Student: Which surface does this nanobody cover? The target is a SiaC family regulatory phosphoprotein domain-containing protein from Persicobacteraceae.

Target sequence: MNDFYLKATAKTPEVRFESESGNFLFEGRSILENSVDFYKPLNEWLDSFLEVPTPKIHMDVKFEYFNTSSSKCLVEILRKLEKAHMSGKTKVHVDWYYEEEDEDMLDSGEDFRQIVNFPVQLCMMDDNY

Starting nanobody: QVQLVESGGGLVQAGGSLRLSCAASGSISDFLYIGWYRQAPGKQRELVAVIGSGGGTHYADSVEGRSTISSDNAKNTVYLQLSSLKPEDTAVYYCNALRVAADDSGILLTYWGQGTQVTVSS

In silico complex, binder last:
């Protein structure tokens, strides 16, 4: 199956989910008022991918900002990965990135780590200047 | 602040059944997910079952087929029925509720109960 790729915009993240490697990326901002339509094609791609996933999935989450609508969508994506992980079909690992000064992003990563049944590593980024 | 109070734990023989209850101090329809995690001695806390606001359920493979999660919105209570209990099910069972902050910040708000002990004797 093909990779899933979306180029970043001011309001939507770069999304790169590679079907042969199992390397997944979110990067940027996710601040659409209705994120469900944005994430729908990704969820459909992911449902197909998870029928026969790669032995490992490594996801990098590098959000600068995300809103409530996006947070709900992210939880649903992570629940799908969790199901596959717990079933033994794959091994999931998430690196959650946050900037040093961004306590809210750190706290969000901590919260996601608490609710999923696979490893989540909290990764502090260097300053961008 | 939401309070979650678990009940229904106890000692049961292998092959038996238990029904766990989680009473919330507020409306459970406001949560994205609510449900159950467990922690056995010397192990990491693991998901058992959760139910979403739309009624969707998610079960750990270890309990799928012998557990049922359900909700009663009028009573603000979530139930976990466990059957065919095994000694491996011995753990502290925690209620957990998840919602997203109302201020559109995307911040998750997690709430945990105090836990209820389930002990399955062989």
């Amino acid at each position: 199956m093909n990779d899933f790729y979306l180029k970043a915009t001011a309001k939507t993240p770069e999304v790169r989910f590679e079907s042969e490697s199992g390397n997944f990326l979110f990067e940027g901002r996710s601040i659409l008022e209705n994120s469900v339509d944005f994430y729908k094609p990704l969820n459909e791609w992911l449902d197909s991918f998870l029928e026969v996933p790669t032995p490992k999935i490594h996801m990098d989450v590098k959000f600068e900002y995300f809103n409530t609508s996006s947070s709900k969508c992210l939880v649903e994506i992570l629940r799908k990965l969790e199901k596959a992980h717990m079933s033994g079909k794959t091994k999931v690992h998430v690196d959650w990135y946050y900037e040093e000064e961004d306590e809210d992003m750190l706290d969000s990563g901590e919260d996601f780590r608490q609710i999923v049944n696979f490893p989540v590593q909290l990764c502090m980024m260097d300053d961008n200047y | 602040q939401v309070q979650l109070v678990e009940s229904g734990g106890g000692l049961v023989q292998a092959g038996g059944s238990l029904r766990l209850s989680c009473a919330a101090s507020g409306s459970i329809s406001d949560f994205l997910y609510i449900g159950w995690y467990r922690q056995a001695p010397g192990k990491q806390r693991e998901l058992v079952a959760v139910i979403g606001s739309g009624g969707g359920t998610h079960y750990a493979d270890s309990v799928e087929g012998r557990s049922t999660i359900s909700s009663d919105n009028a009573k603000n209570t979530v139930y976990l029925q466990l059957s065919s209990l095994k000694p491996e099910d011995t753990a502290v069972y925690y209620c957990n509720a998840l919602r997203v902050a109302a201020d559109d910040s995307g911040i998750l708000l997690t709430y945990w109960g105090q836990g209820t002990q389930v002990t399955v004797s062989s």

Tutor: A mostly helical face, spanning the target's Thr68 to Ser87 and Asp111 to Ile115, plus adjoining loops. Numbering is sequential along each chain, not an antibody scheme. All structures and binding effects here are model predictions, not experimental findings.

Student: The first variant combines L32A, Y59F and L108K. Leu32 rests on the target's Lys72 and Val75, Tyr59 grazes Lys83 and Met86, and Leu108 lies against Asp111 and Phe112. Does it outperform the start?

Tutor: No, it is predicted to underperform badly, with no reliable pose. Shrinking one leucine and charging another may remove nonpolar contact, but their effects cannot be separated.

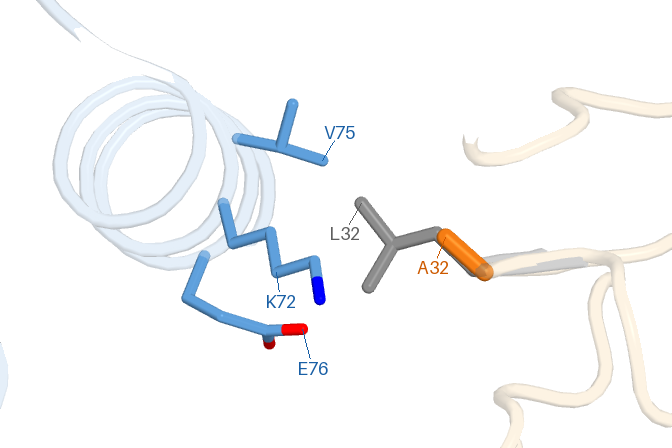
L32A laid onto the earlier pose, with the old side chain gray, the new one orange and the target's Lys72, Val75 and Glu76 blue. The close-ups each come from a single predicted structure, whose polar contacts are dashed; the description keeps to bonds found in a majority of the models.

Student: How does Y59F alone, removing the hydroxyl near the target's Lys83 and Met86, affect the bound state?

Tutor: Its predicted stability is about the same. Phenylalanine just brushes Met86, so the hydroxyl seems to contribute little. The start remains the working design.

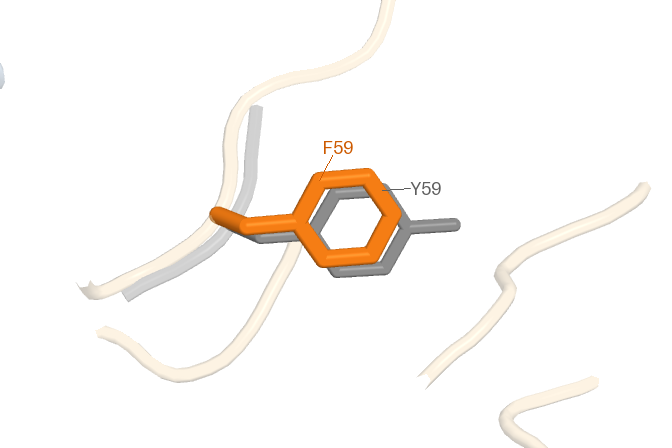
Y59F, with no target residue close enough to draw.

Student: True or false: L32R, replacing the CDR1 leucine on the target's Lys72 and Val75, boosts affinity.

Tutor: False; predicted affinity falls sharply, and no convincing pose emerges. Arginine probably brings unwelcome positive charge beside Lys72 and covers Val75 less well.

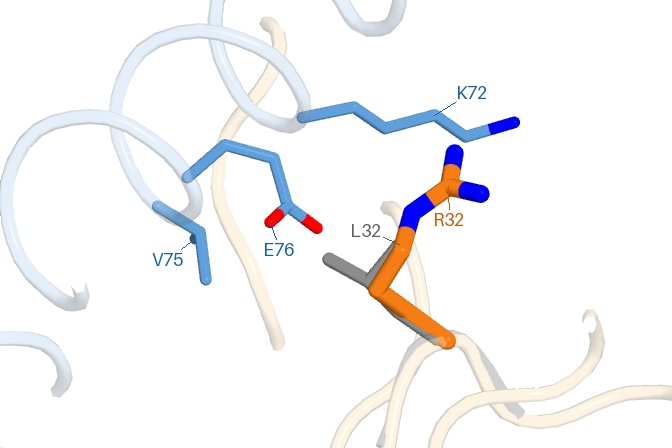
L32R laid onto the earlier pose, beside the target's Lys72, Val75 and Glu76.

Student: In CDR3, Leu98 touches the target's Val75 and Ile115. Does L98I cost us anything?

Tutor: No, it gains predicted binding and becomes the working design. Isoleucine keeps both partners, while the binder's Thr110 loosens from Asp111. Branching nearer the backbone may fit better, though the contacts don't show why.

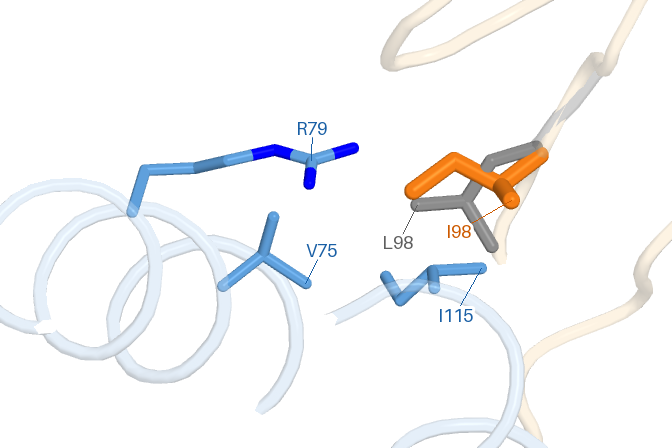
L98I with the target's Val75, Arg79 and Ile115.

Student: Thr110 now only skims the target's Asp111, Gln114 and Ile115. Does T110I outperform the working design?

Tutor: Yes, by a large predicted margin, so it is carried forward. Isoleucine settles against those residues, probably filling space threonine leaves open. The binder's Ser105 gains a backbone hydrogen bond to Thr68, although Leu47 loses its bond to Asn117, and Tyr37 and Ile98 lose packing on Ile115 and Val75 respectively.

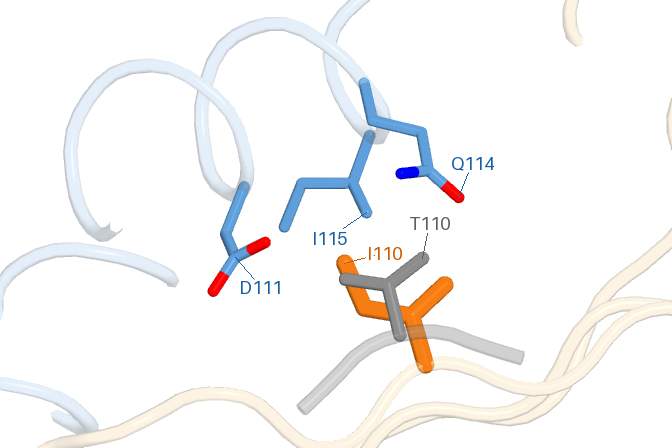
T110I with the target's Asp111, Gln114 and Ile115.

Student: His58 in CDR2 leans on the target's Lys83. What does H58D do to the bound state?

Tutor: It is predicted to be destabilised, even though aspartate keeps that contact and adds a salt bridge to Lys83. Perhaps the target's nearby Glu82 repels it, or the bridge fails to repay the water stripped from the charges.

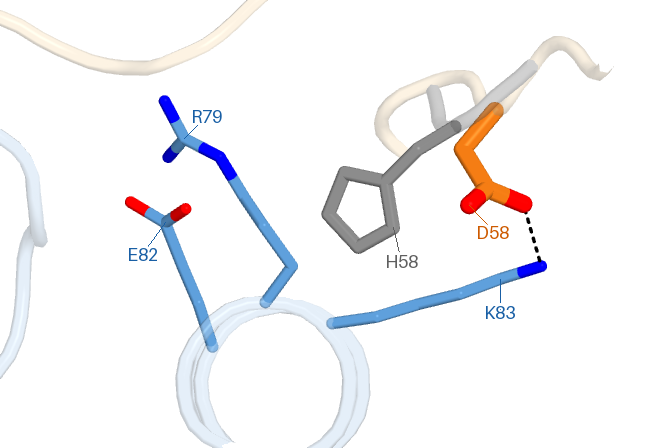
H58D with the target's Arg79, Glu82 and Lys83.

Student: His58 meets the target's Lys83, Val100 meets Thr68, Ser71 and Lys72, and Leu108 meets Asp111 and Phe112. True or false: H58W, V100Q and L108H together raise affinity.

Tutor: False; expected affinity drops steeply, with no dependable pose. Tryptophan's bulk or the polar replacements in CDR3 could be responsible, but none is isolated.

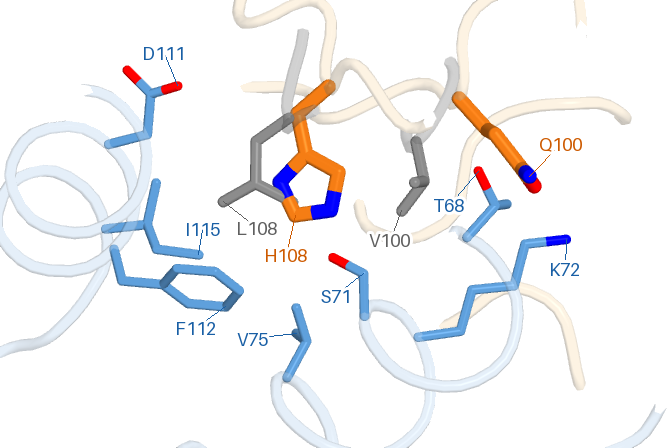
L108H and V100Q laid onto the earlier pose, near the target's Thr68, Lys72, Asp111 and Phe112.

Student: Does V100L cost anything where valine contacts the target's Thr68, Ser71 and Lys72?

Tutor: No, predicted binding holds, and the working design stays. Leucine keeps Thr68 and Lys72 but leaves Ser71. The binder's Leu108 gains Val75 while Ala101 loses its backbone bond to Thr68, which may amount to an even trade.

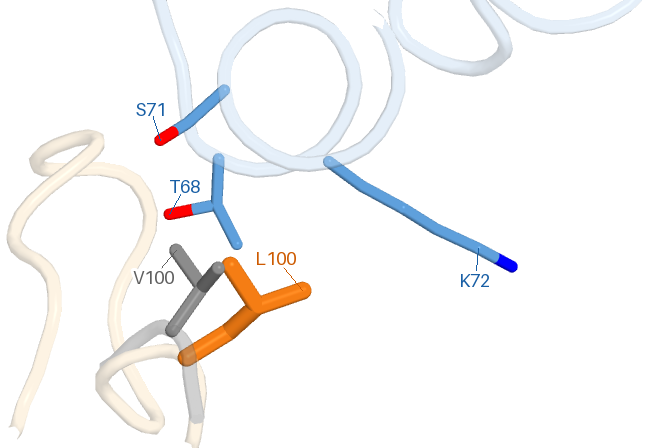
V100L with the target's Thr68, Ser71 and Lys72.

Student: Ser105 hydrogen-bonds through its backbone to the target's Thr68. Does S105G outperform the working design?

Tutor: No, it underperforms in the prediction. Glycine only grazes Tyr65 and Phe66, and the binder's Asp104 and Gly106 also lose bonds to Thr68. Added flexibility may unsettle the loop.

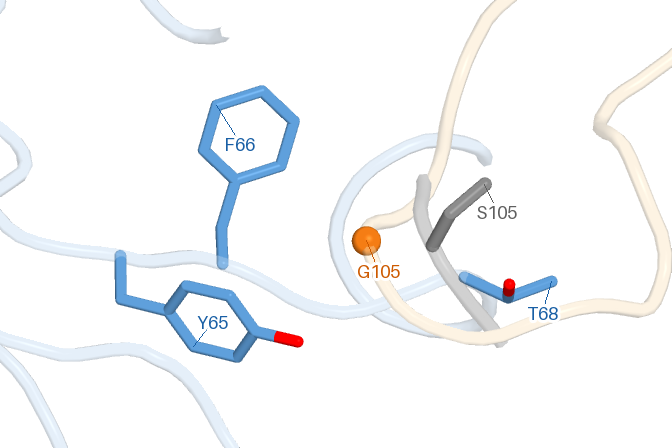
S105G with the target's Tyr65, Phe66 and Thr68.

Student: In this working design, Tyr59 has no lasting target contact. How does Y59F affect the bound state here?

Tutor: It is essentially unaltered in the model. Phenylalanine finds no steady partner either, which likely explains the indifference. Tyrosine stays.

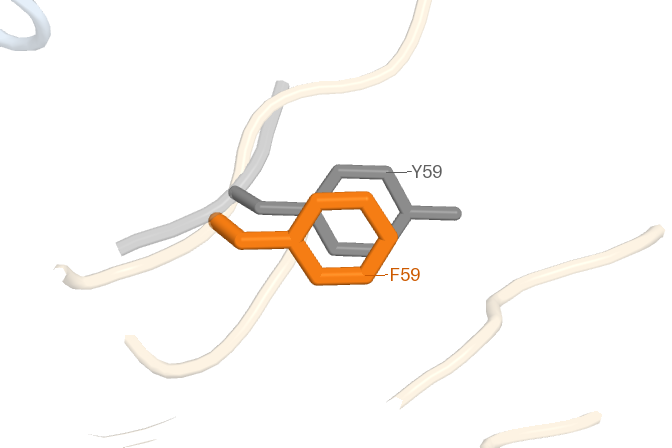
Y59F, with no target residue near enough to show.

Student: Tyr33 lies on the target's Val75 and Arg79, Val100 on Thr68, Ser71 and Lys72, and the binder's Asp104 hydrogen-bonds to Thr68. True or false: Y33F, V100L and D104G improve affinity.

Tutor: False; predicted affinity is far lower, and the pose is uncertain. V100L is tolerated alone, so suspicion falls on the lost tyrosine hydroxyl, the lost aspartate, or both.

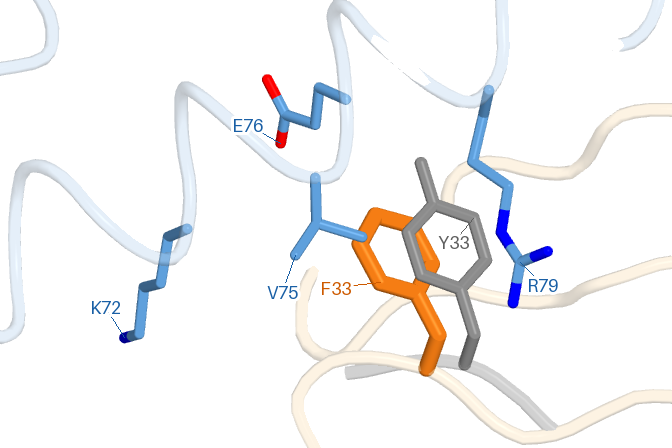
Y33F with the target's Lys72, Val75, Glu76 and Arg79.

Student: Do Y59F, V100L and A102P together cost anything? Of the old residues, only Val100 steadily touches the target, at Thr68, Ser71 and Lys72.

Tutor: No, computed binding holds level, so nothing is adopted. Leu100 makes much the same trade as before, and the binder's Leu108 also leaves Asp111. Phe59 grazes the target's Lys83, and Pro102 has no steady partner, which may be why proline is tolerated.

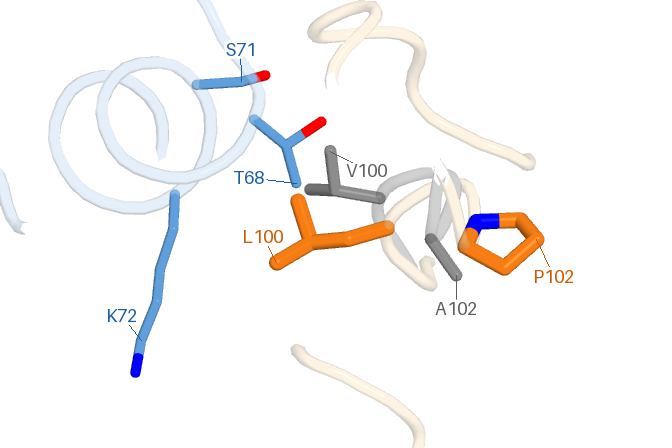
V100L and A102P with the target's Thr68, Ser71 and Lys72.

Student: The binder's His58 touches Lys83, its Asp104 bonds to Thr68, and its Ile110 covers Asp111, Gln114 and Ile115. Does combining H58E, D104T and I110Q outperform the working design?

Tutor: No, it is predicted to fall far short, without a trustworthy pose. Giving up the helpful isoleucine is a plausible cause, but either other mutation could contribute.

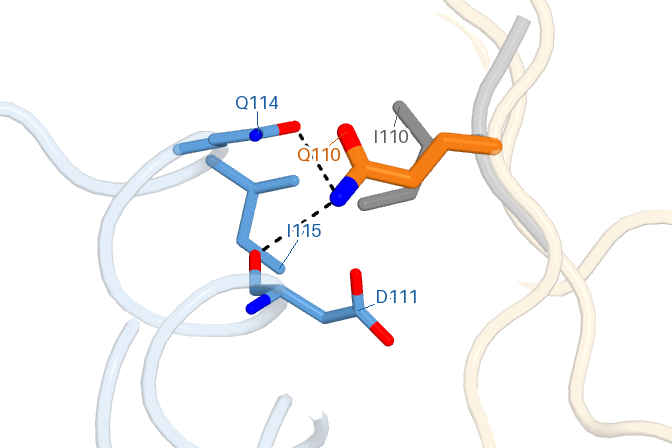
I110Q with the target's Asp111, Gln114 and Ile115.

Student: Leu108 sits against the target's Asp111 and Phe112. How does L108I affect the bound state?

Tutor: The model has it destabilised. Isoleucine retains only Phe112, while the binder's Val100 leaves Ser71 and Ala101 loses its bond to Thr68. With these neighbours, the different branching may shift the loop.

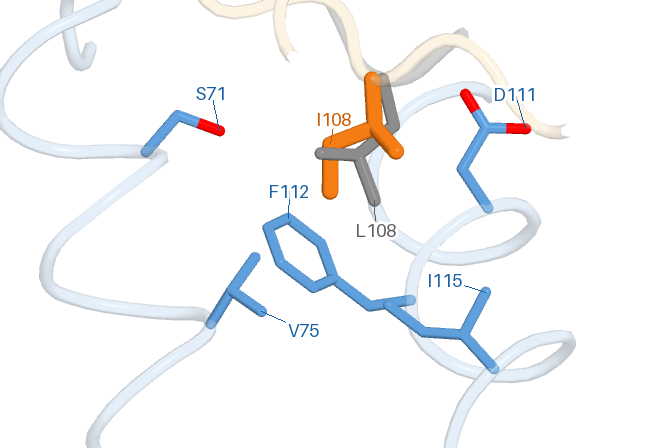
L108I with the target's Ser71, Val75, Asp111, Phe112 and Ile115.

Student: True or false: S105F, at the serine whose backbone bonds to the target's Thr68, boosts affinity.

Tutor: False; modelled affinity drops a long way. Phenylalanine reaches the target's Tyr65, Phe66, Asp104, Met105 and Ser108, and new backbone bonds form to Tyr65 and Phe66. Yet the binder's Asp104 and Gly106 lose bonds to Thr68, as with glycine, suggesting that this anchoring matters more than added contact.

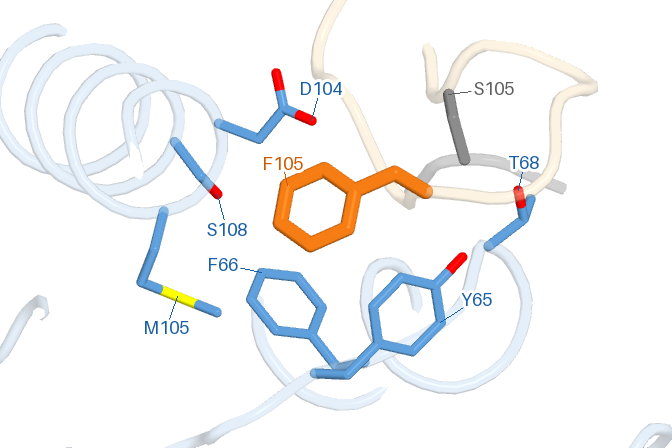
S105F with the target's Tyr65, Phe66, Thr68, Asp104, Met105 and Ser108.

Student: Gly52 has no steady partner, Val100 contacts the target's Thr68, Ser71 and Lys72, and Leu108 contacts Asp111 and Phe112. Do G52A, V100L and L108I together cost anything?

Tutor: No, they gain predicted binding, and all are kept. Ile108 now holds both Asp111 and Phe112, Leu100 touches Thr68 and Lys72, and Ala52 has no steady contact. The binder's Leu47 regains its backbone bond to Asn117, while Ala101 loses its bond to Thr68. Alone, V100L is neutral and L108I harmful, so they may complement each other, or alanine may steady CDR2.

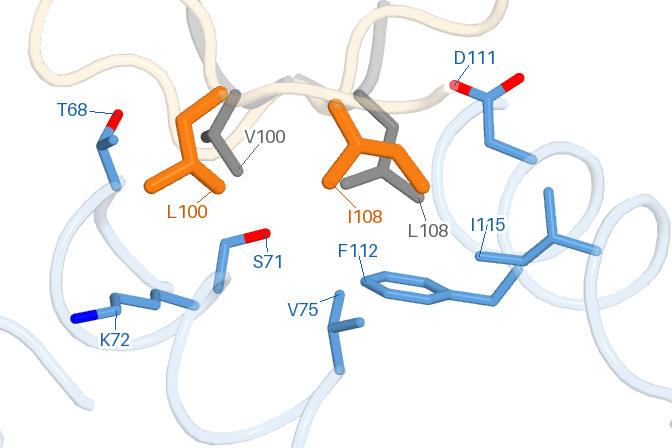
L108I and V100L with the target's Thr68, Ser71, Lys72, Val75, Asp111, Phe112 and Ile115.

Student: Which design is best overall?

Tutor: That last one, carrying G52A, L98I, V100L, L108I and T110I. It has a confidently modelled interface and is predicted to bind far better than the start.

Final sequence: QVQLVESGGGLVQAGGSLRLSCAASGSISDFLYIGWYRQAPGKQRELVAVIASGGGTHYADSVEGRSTISSDNAKNTVYLQLSSLKPEDTAVYYCNAIRLAADDSGIILIYWGQGTQVTVSS

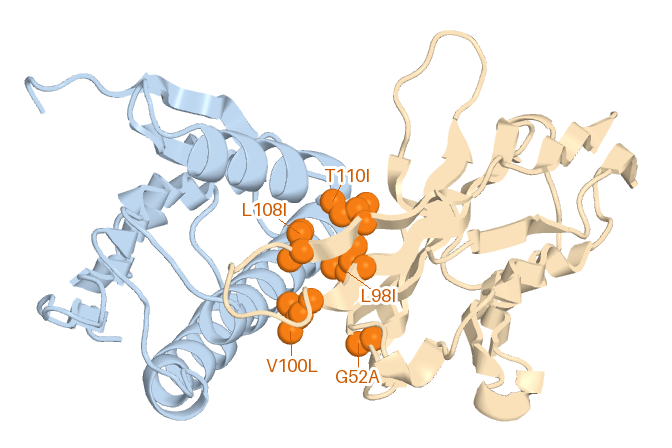
The final complex, with the target pale blue, the binder pale orange and the side chains that differ from the start as orange spheres.

Student: What does this target want from a binder?

Tutor: The predictions favor branched nonpolar side chains against the target's Asp111, Phe112, Gln114 and Ile115: isoleucine at binder position 110 above all, isoleucine at 98, and leucine at 108, or isoleucine there alongside Ala52 and Leu100. Around the target's Lys72 and Val75, they favor keeping Leu32 and Tyr33, with valine or leucine at 100. They also favor the binder's Asp104, Ser105 and Gly106 hydrogen-bonding around Thr68, and His58 against Lys83.

They disfavor arginine at binder position 32, aspartate at 58, and glycine or phenylalanine at 105. Polar replacements at 100, 108 and 110 look risky too, though that evidence comes only from combined mutations.